The target is a cupin domain-containing protein from Sphaerochaeta. The site on it poses a mixed chemical problem. Greasy side chains and prolines offer surfaces to bury, but between them lie exposed strand backbone, small hydroxyl side chains and acidic groups. A binder must cover the greasy parts without stranding polar groups or charges where water can't reach them. Structures and outcomes alike were computed, by comparing a prediction model's scores for each interface, and nothing was measured.

Target sequence: MNKLNYDDTTEITMAPGVSRRVLSHTPELMLVEVTFASGAIVPVHSHPHQQISYIKAGRFSFTNKGESEEAGPGDSLAFASNVEHGVSCLEDGVVLDCFTPAREDFL

Starting binder, a 91-residue minibinder: SEKEIVKRKVLKGQEVLSNVYKAGIQLDFYGNKKKAYEYLEKGMKLYLNARKNGQLLEIKLKAIVAYIEWFIEKKGLVEKFKDQLEEVKKF

This is the structural model for those sequences.
Amino acid sequence: MNKLNYDDTTEITMAPGVSRRVLSHTPELMLVEVTFASGAIVPVHSHPHQQISYIKAGRFSFTNKGESEEAGPGDSLAFASNVEHGVSCLEDGVVLDCFTPAREDFL
Amino acid sequence: SEKEIVKRKVLKGQEVLSNVYKAGIQLDFYGNKKKAYEYLEKGMKLYLNARKNGQLLEIKLKAIVAYIEWFIEKKGLVEKFKDQLEEVKKF
């Protein structure tokens, strides 16, 4: 068991009003905390890693293939490998992203 | 419906920033400055048109401008796009 203390994690700015903290990870699994200010946007993008996003706090609109869906605390979304997605923060919030395999580009 | 209007405005904001993201792909992955600048200019023009026509959520205007400015600064393009960036920031 390898516990990671939250205070030992590093906050990295991804874009204006969007930051991440890589939490516990193995080569095959990574948990990331993403913090959003209201109004912040992550443009539509893709990556080979599968992703589950869990909404810890706030309100978001997720965009996929020209459609959007709102998500709030307790909601989760799954994105298969290479599926395009974007995130629009509507109220200050936090999303937990789980990736498989680990996002080595975040390390 | 009001929900459909919000969805359309969210999608318009993503269309604007998708072009800025594609400009980054052209620069960083393909090394294609010409195509990158075309995408960046397209994104800025789409923003100005969408802003003018009320096609964006008001809470997103500052964030879209901040993203465009951050991108231009991060890629070392301030001098090349100074006038266009100033036009974007006026709104």

Two binder helices, the first and the third, made the starting interface. On helix 1, V10 and L11 lay near the target's S61, G66 and E67, Q14 hydrogen-bonded to the backbone of V42 and V44, and L17 and Y21 covered P43, with I41 and H45 on either side. On helix 3, I59 touched L90, K60 hydrogen-bonded around G39, A40, S88 and C89, and A63 and I64 sat against G39 and I41. Further along, A66, Y67 and W70 covered M14, A15, P16 and P43. This design was the first current lead.

## Round 1: A63→Q

The modelled interface deteriorated, so A63 stayed. In the current lead, this small helix 3 residue rested against the target's G39. The model could not place Q63 with confidence, so its contacts can't be read. A likely reason is size: glutamine is much bulkier than alanine, and it is polar as well.

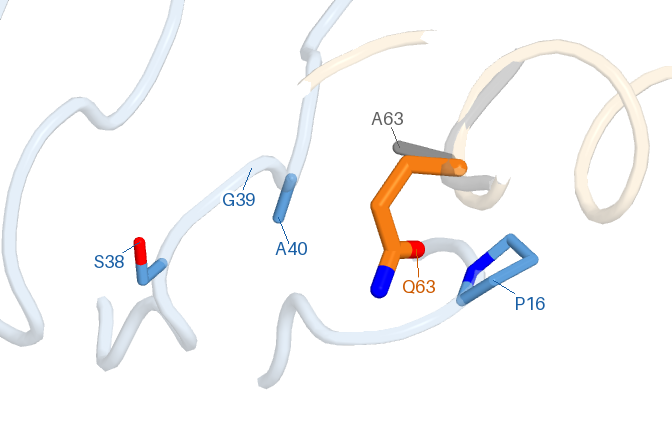
A63→Q near the target's P16, S38, G39 and A40, with the old side chain in gray, the new one in orange and the target's residues in blue. Dashes in these pictures mark polar contacts in a single prediction; the text follows the consensus of the predictions, so the two can differ.

## Round 2: V6→F

Here the modelled interface improved, and F6 was carried forward in a new current lead. V6, near the start of helix 1, had no steady contact with the target. F6 reached L90 and the side chain of E70. The gain probably reflects the larger nonpolar surface of phenylalanine, which suits L90 in particular.

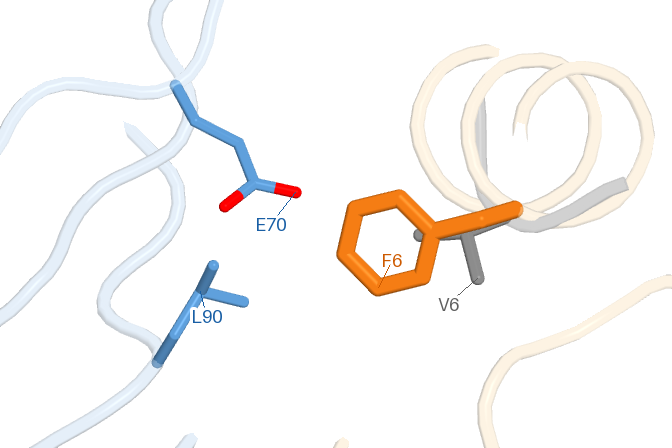
V6→F on helix 1, with the target's E70 and L90.

## Round 3: I59→M

This mutation also improved the modelled interface, and M59 joined F6 in the current lead. Position 59, on helix 3, touched the target's L90 both before and after. Both side chains are nonpolar and suit a leucine neighbor, so the listed contacts do not explain why methionine came out ahead.

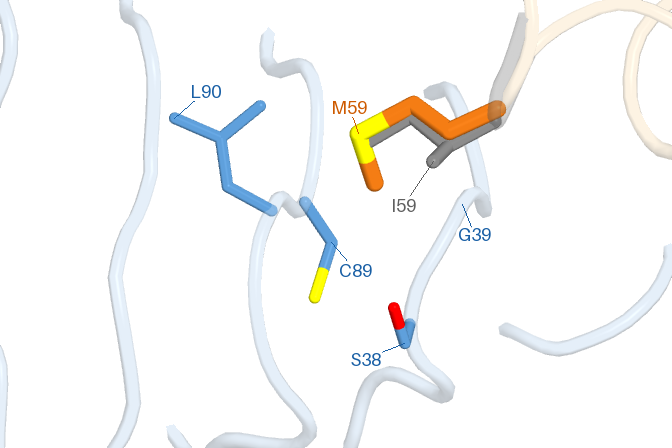
I59→M on helix 3, with the target's S38, G39, C89 and L90.

## Round 4: Y67→F

The modelled interface held about level, and the current lead kept Y67. On helix 3, both side chains lay against the target's A15 and P43. Phenylalanine is tyrosine without the hydroxyl, so that group seemingly contributed little to the prediction, while the aromatic ring was common to both.

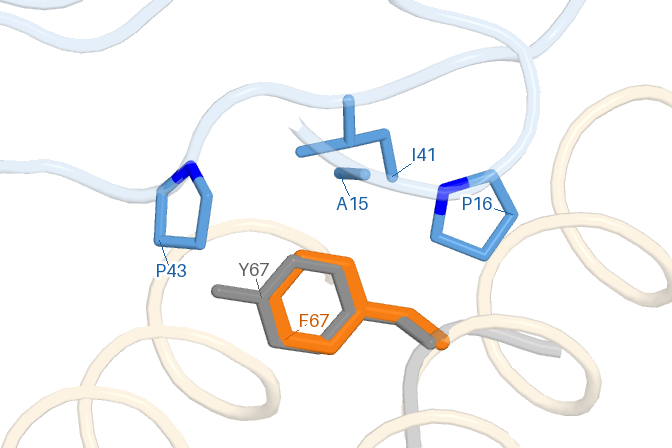
Y67→F on helix 3, with the target's A15, P16, I41 and P43.

## Round 5: Y21→W

With tryptophan at position 21, the modelled interface deteriorated, and Y21 was retained. This helix 1 residue covered the target's P43 and H45, and W21 still touched both. The contact list therefore doesn't account for the loss. The larger tryptophan may simply have fitted less well in the same place.

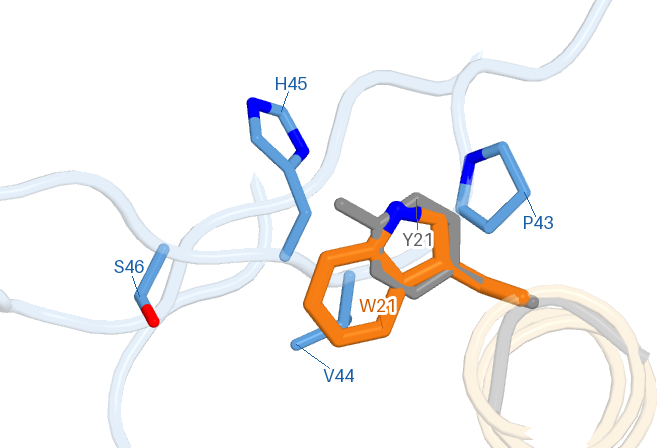
Y21→W on helix 1, with the target's P43, V44, H45 and S46.

## Round 6: Y67→E

The modelled interface deteriorated greatly, and Y67 stayed in the current lead. The tyrosine had covered the target's A15 and P43, but glutamate had no reliable predicted placement there. Swapping an aromatic ring for a negative charge beside an alanine and a proline plausibly removed nonpolar contact and offered the charge no partner.

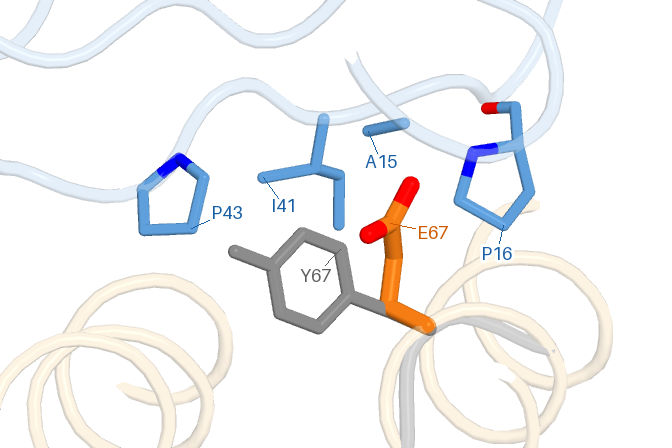
Y67→E laid onto the earlier design's pose, with the target's A15, P16, I41 and P43.

## Round 7: Y21→Q

Again the modelled interface deteriorated greatly, so the mutation was dropped. Y21 had rested on the target's P43 and H45, whereas the position of Q21 was too uncertain to interpret. Glutamine has no ring and is polar along its end, which probably makes it a poor cover for proline.

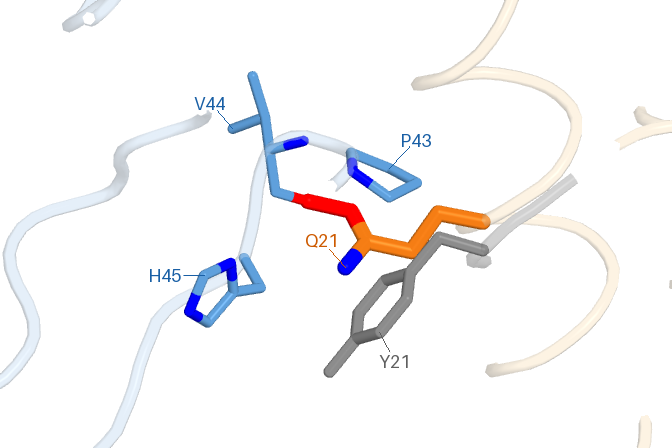
Y21→Q on helix 1, with the target's P43, V44 and H45.

## Round 8: K60→A

The modelled interface improved greatly, and A60 was carried forward alongside F6 and M59. On paper this looks surprising. K60, on helix 3, had hydrogen-bonded to the backbone of the target's G39, A40 and C89 and to the side chain of S88, while A60 only grazed G39 and I41. F6 also lost its contact with E70.

Elsewhere there were gains: Q14 now touched G86 and hydrogen-bonded to S88, and Y67 reached P16. One plausible reading is that removing a long, charged side chain avoided the cost of stripping water from it, a cost its hydrogen bonds had not repaid.

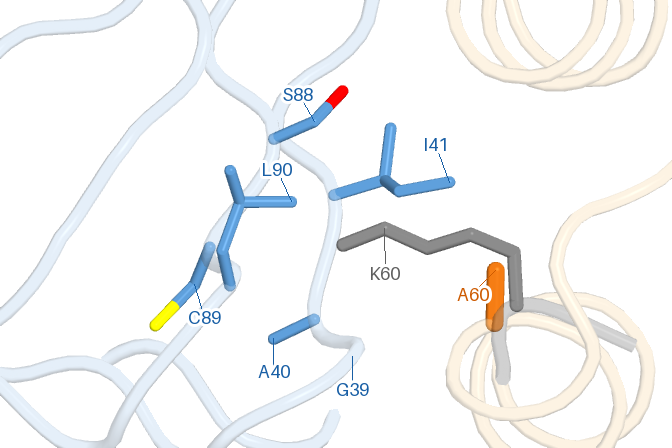
K60→A on helix 3, with the target's G39, A40, I41, S88, C89 and L90.

## Round 9: Q14→E

This swap made the modelled interface deteriorate greatly, and Q14 remained. In the current lead, Q14 on helix 1 hydrogen-bonded to the backbone of the target's V42 and V44 and to S88, and also lay against T63 and G86. E14 bonded to T63 and S88 but lost both backbone bonds. Glutamate is nearly the same size as glutamine, so its negative charge, along with the lost backbone bonds, is the likely problem.

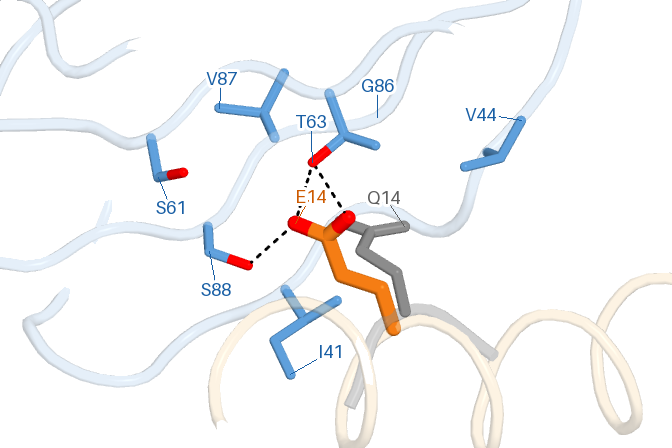
Q14→E on helix 1, with the target's I41, V44, S61, T63, G86, V87 and S88.

## Round 10: L57→A

The modelled interface was essentially unchanged, and L57 was kept. This loop residue sat at the edge, just grazing the target's L90, and A57 made no steady contact at all. V10 also lost its contact with S61, and M59 its contact with L90. Why these losses left the prediction level is not clear from the contacts.

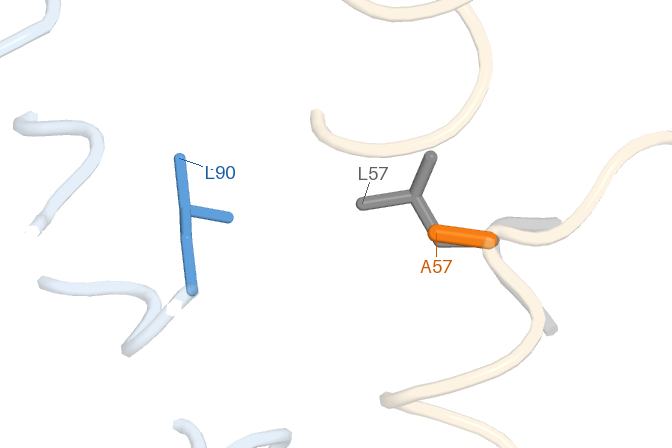
L57→A in a binder loop, with the target's L90.

## Round 11: W70→Y

The modelled interface deteriorated greatly, and the current lead kept W70. On helix 3, W70 covered the target's M14, A15 and P16, while Y70 held no steady contact with any of them. Q14 also lost its contacts with G86 and S88. Tyrosine is aromatic too, so a ring alone was evidently not enough, and the larger nonpolar surface of tryptophan probably mattered.

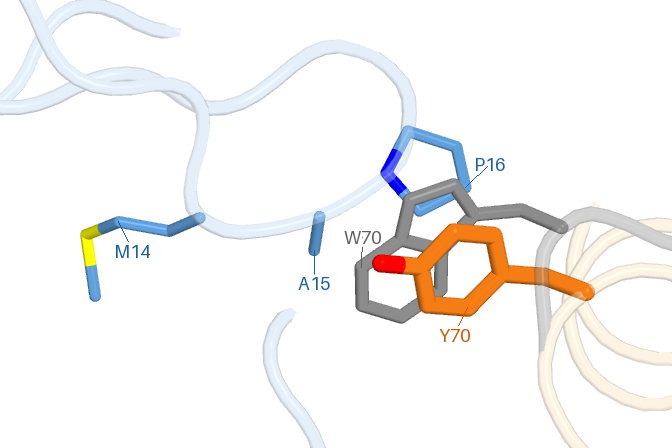
W70→Y on helix 3, with the target's M14, A15 and P16.

## Round 12: Y21→H

With histidine at position 21, the modelled interface stayed about the same, and Y21 was retained. H21 touched the target's P43 and H45, just as tyrosine did. Histidine is smaller but still has a flat aromatic ring, which may be why it could stand in where glutamine could not.

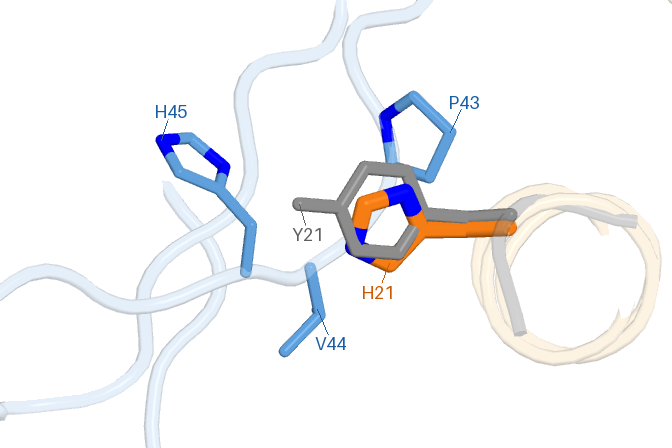
Y21→H on helix 1, with the target's P43, V44 and H45.

## Round 13: W70→R

The modelled interface deteriorated greatly, so W70 stayed. R70 lost the tryptophan's contacts with the target's M14, A15 and P16, and the whole binder shifted in the prediction. F6 moved to S38 and G39 and K7 to E70, while V10 and L11 gave up contacts with S61, T63 and G66. A positive charge is a poor replacement for a large nonpolar ring beside methionine, alanine and proline, which probably explains the loss.

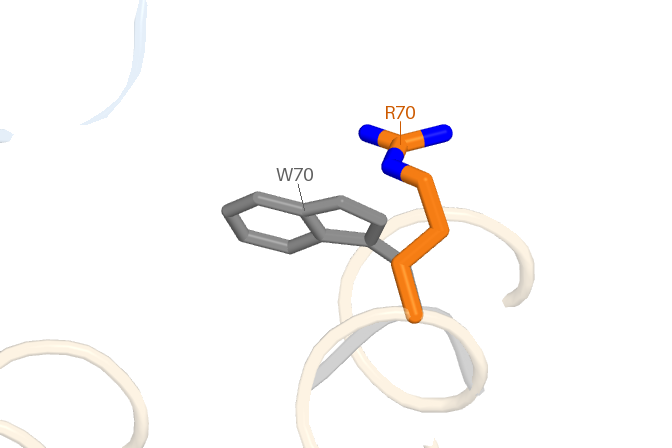
W70→R, with the old binder laid onto the new pose and no target residue close enough to be drawn.

## Round 14: S18→T

This mutation left the modelled interface about where it was, and S18 was kept. On helix 1, S18 only brushed the target's P43, and T18 brushed P43 and V44. Threonine adds one methyl group and keeps the hydroxyl, a small change at a marginal contact.

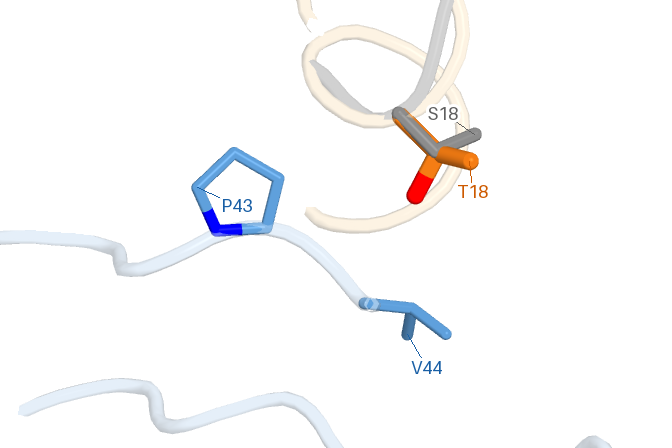
S18→T on helix 1, with the target's P43 and V44.

## Round 15: Y67→M

The modelled interface deteriorated, though less severely than with glutamate at this position, and Y67 stayed. In the current lead, Y67 covered the target's A15, P16 and P43. M67 kept the first two and lost P43. Methionine is nonpolar but has no ring, so the aromatic face was probably what P43 favored.

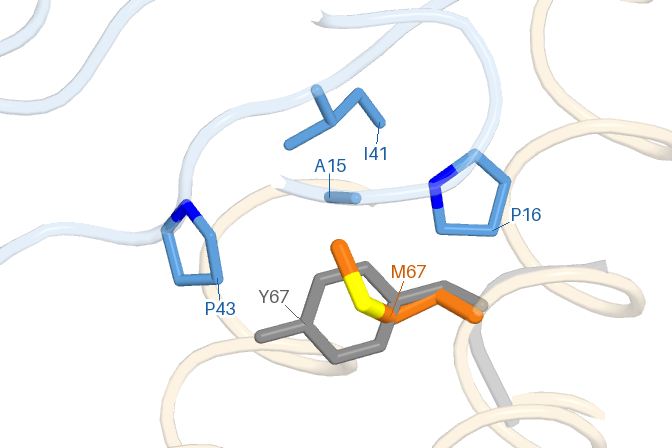
Y67→M on helix 3, with the target's A15, P16, I41 and P43.

## Round 16: L17→D

Aspartate at position 17 caused the modelled interface to deteriorate greatly, and L17 was retained. On helix 1, both side chains touched the target's I41 and P43, so contact alone hides the difference. The likely fault is a negative charge set against two nonpolar residues. Nearby, L11 lost E67 and Y67 lost P16, while Q14 gained a hydrogen bond to the backbone of V87.

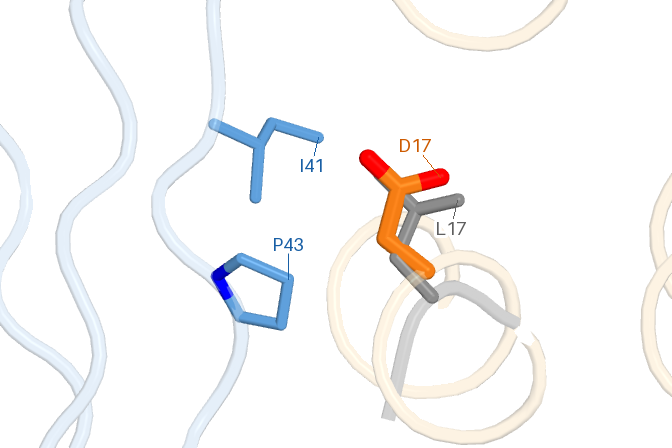
L17→D on helix 1, with the target's I41 and P43.

## Round 17: L11→P

The modelled interface deteriorated greatly, and L11 remained. L11 had lain against the target's T63, G66 and E67, whereas P11 made only glancing contacts. K7 gained a salt bridge with E67, but F6 lost L90 and Q14 lost T63. Proline disrupts helices, so the damage probably came through the backbone of helix 1 as well as the lost leucine.

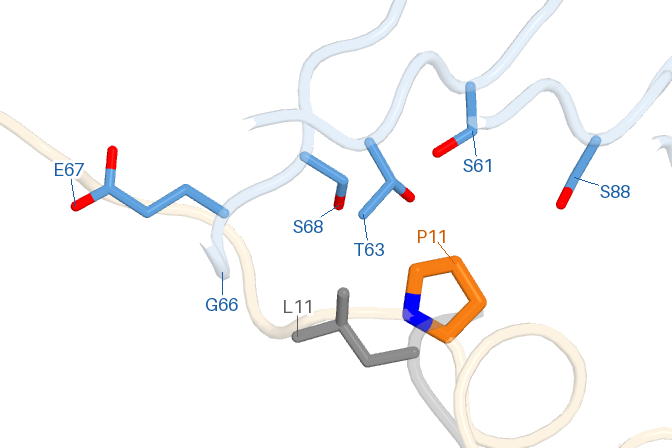
L11→P on helix 1, with the target's S61, T63, G66, E67, S68 and S88.

## Round 18: Q14→L

Once more the modelled interface deteriorated greatly, and Q14 stayed. L14 still touched the target's V44, T63 and G86, but it lost every hydrogen bond that Q14 had made, to the backbone of V42 and V44 and to S88. Leucine is similar in size but can't hydrogen-bond, which probably left those polar groups unsatisfied.

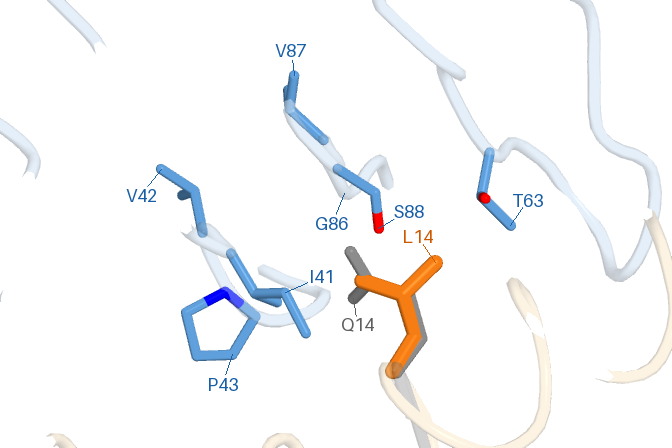
Q14→L on helix 1, with the target's I41, V42, P43, T63, G86, V87 and S88.

The best design overall was the one carrying V6→F + I59→M + K60→A, and its modelled interface was greatly improved over the start.

Final binder: SEKEIFKRKVLKGQEVLSNVYKAGIQLDFYGNKKKAYEYLEKGMKLYLNARKNGQLLEMALKAIVAYIEWFIEKKGLVEKFKDQLEEVKKF

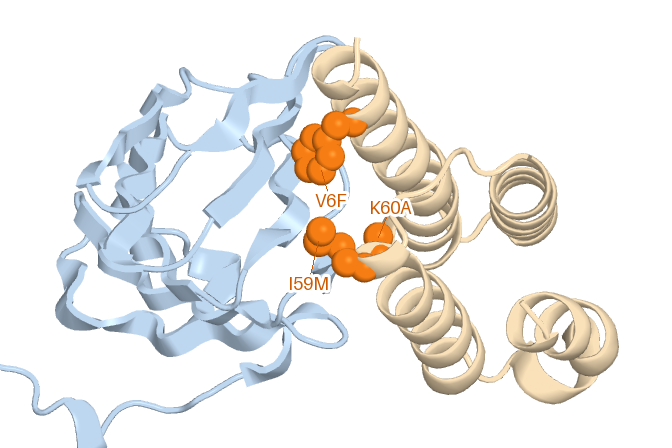
The whole final complex, with the target in pale blue, the binder in pale orange and the side chains that differ from the start as orange spheres.

## What this target wants from a binder

The predictions favor a neutral side chain that can hydrogen-bond at position 14, facing the backbone of V42 and V44 and the side chain of S88. Glutamine did this, while a charge (E) and a purely greasy side chain (L) both failed badly.

Around P43, they favor aromatic rings. At position 67, Y and F were equivalent, M was worse and E far worse. At position 21, Y and H were equivalent, the larger W was worse and Q far worse. Position 70, over M14, A15 and P16, appears to need tryptophan itself, since neither Y nor R held the contact.

Next to I41 and P43, position 17 favors leucine over a charge, though no other greasy residue was tried. Beside G39, small residues did best: alanine beat glutamine at 63 and lysine at 60. The second case is a warning that a long charged side chain can cost more than its hydrogen bonds return. Near L90, F at position 6 and M at position 59 were preferred to V and I, although the reason for the methionine remains open.

Proline within helix 1 is best avoided. Since it was the only change tried at position 11, that round says little about which side chain is ideal there. Positions 18 and 57, at the margins, tolerated the one small change made at each. Whether any of these designs really binds is still unknown.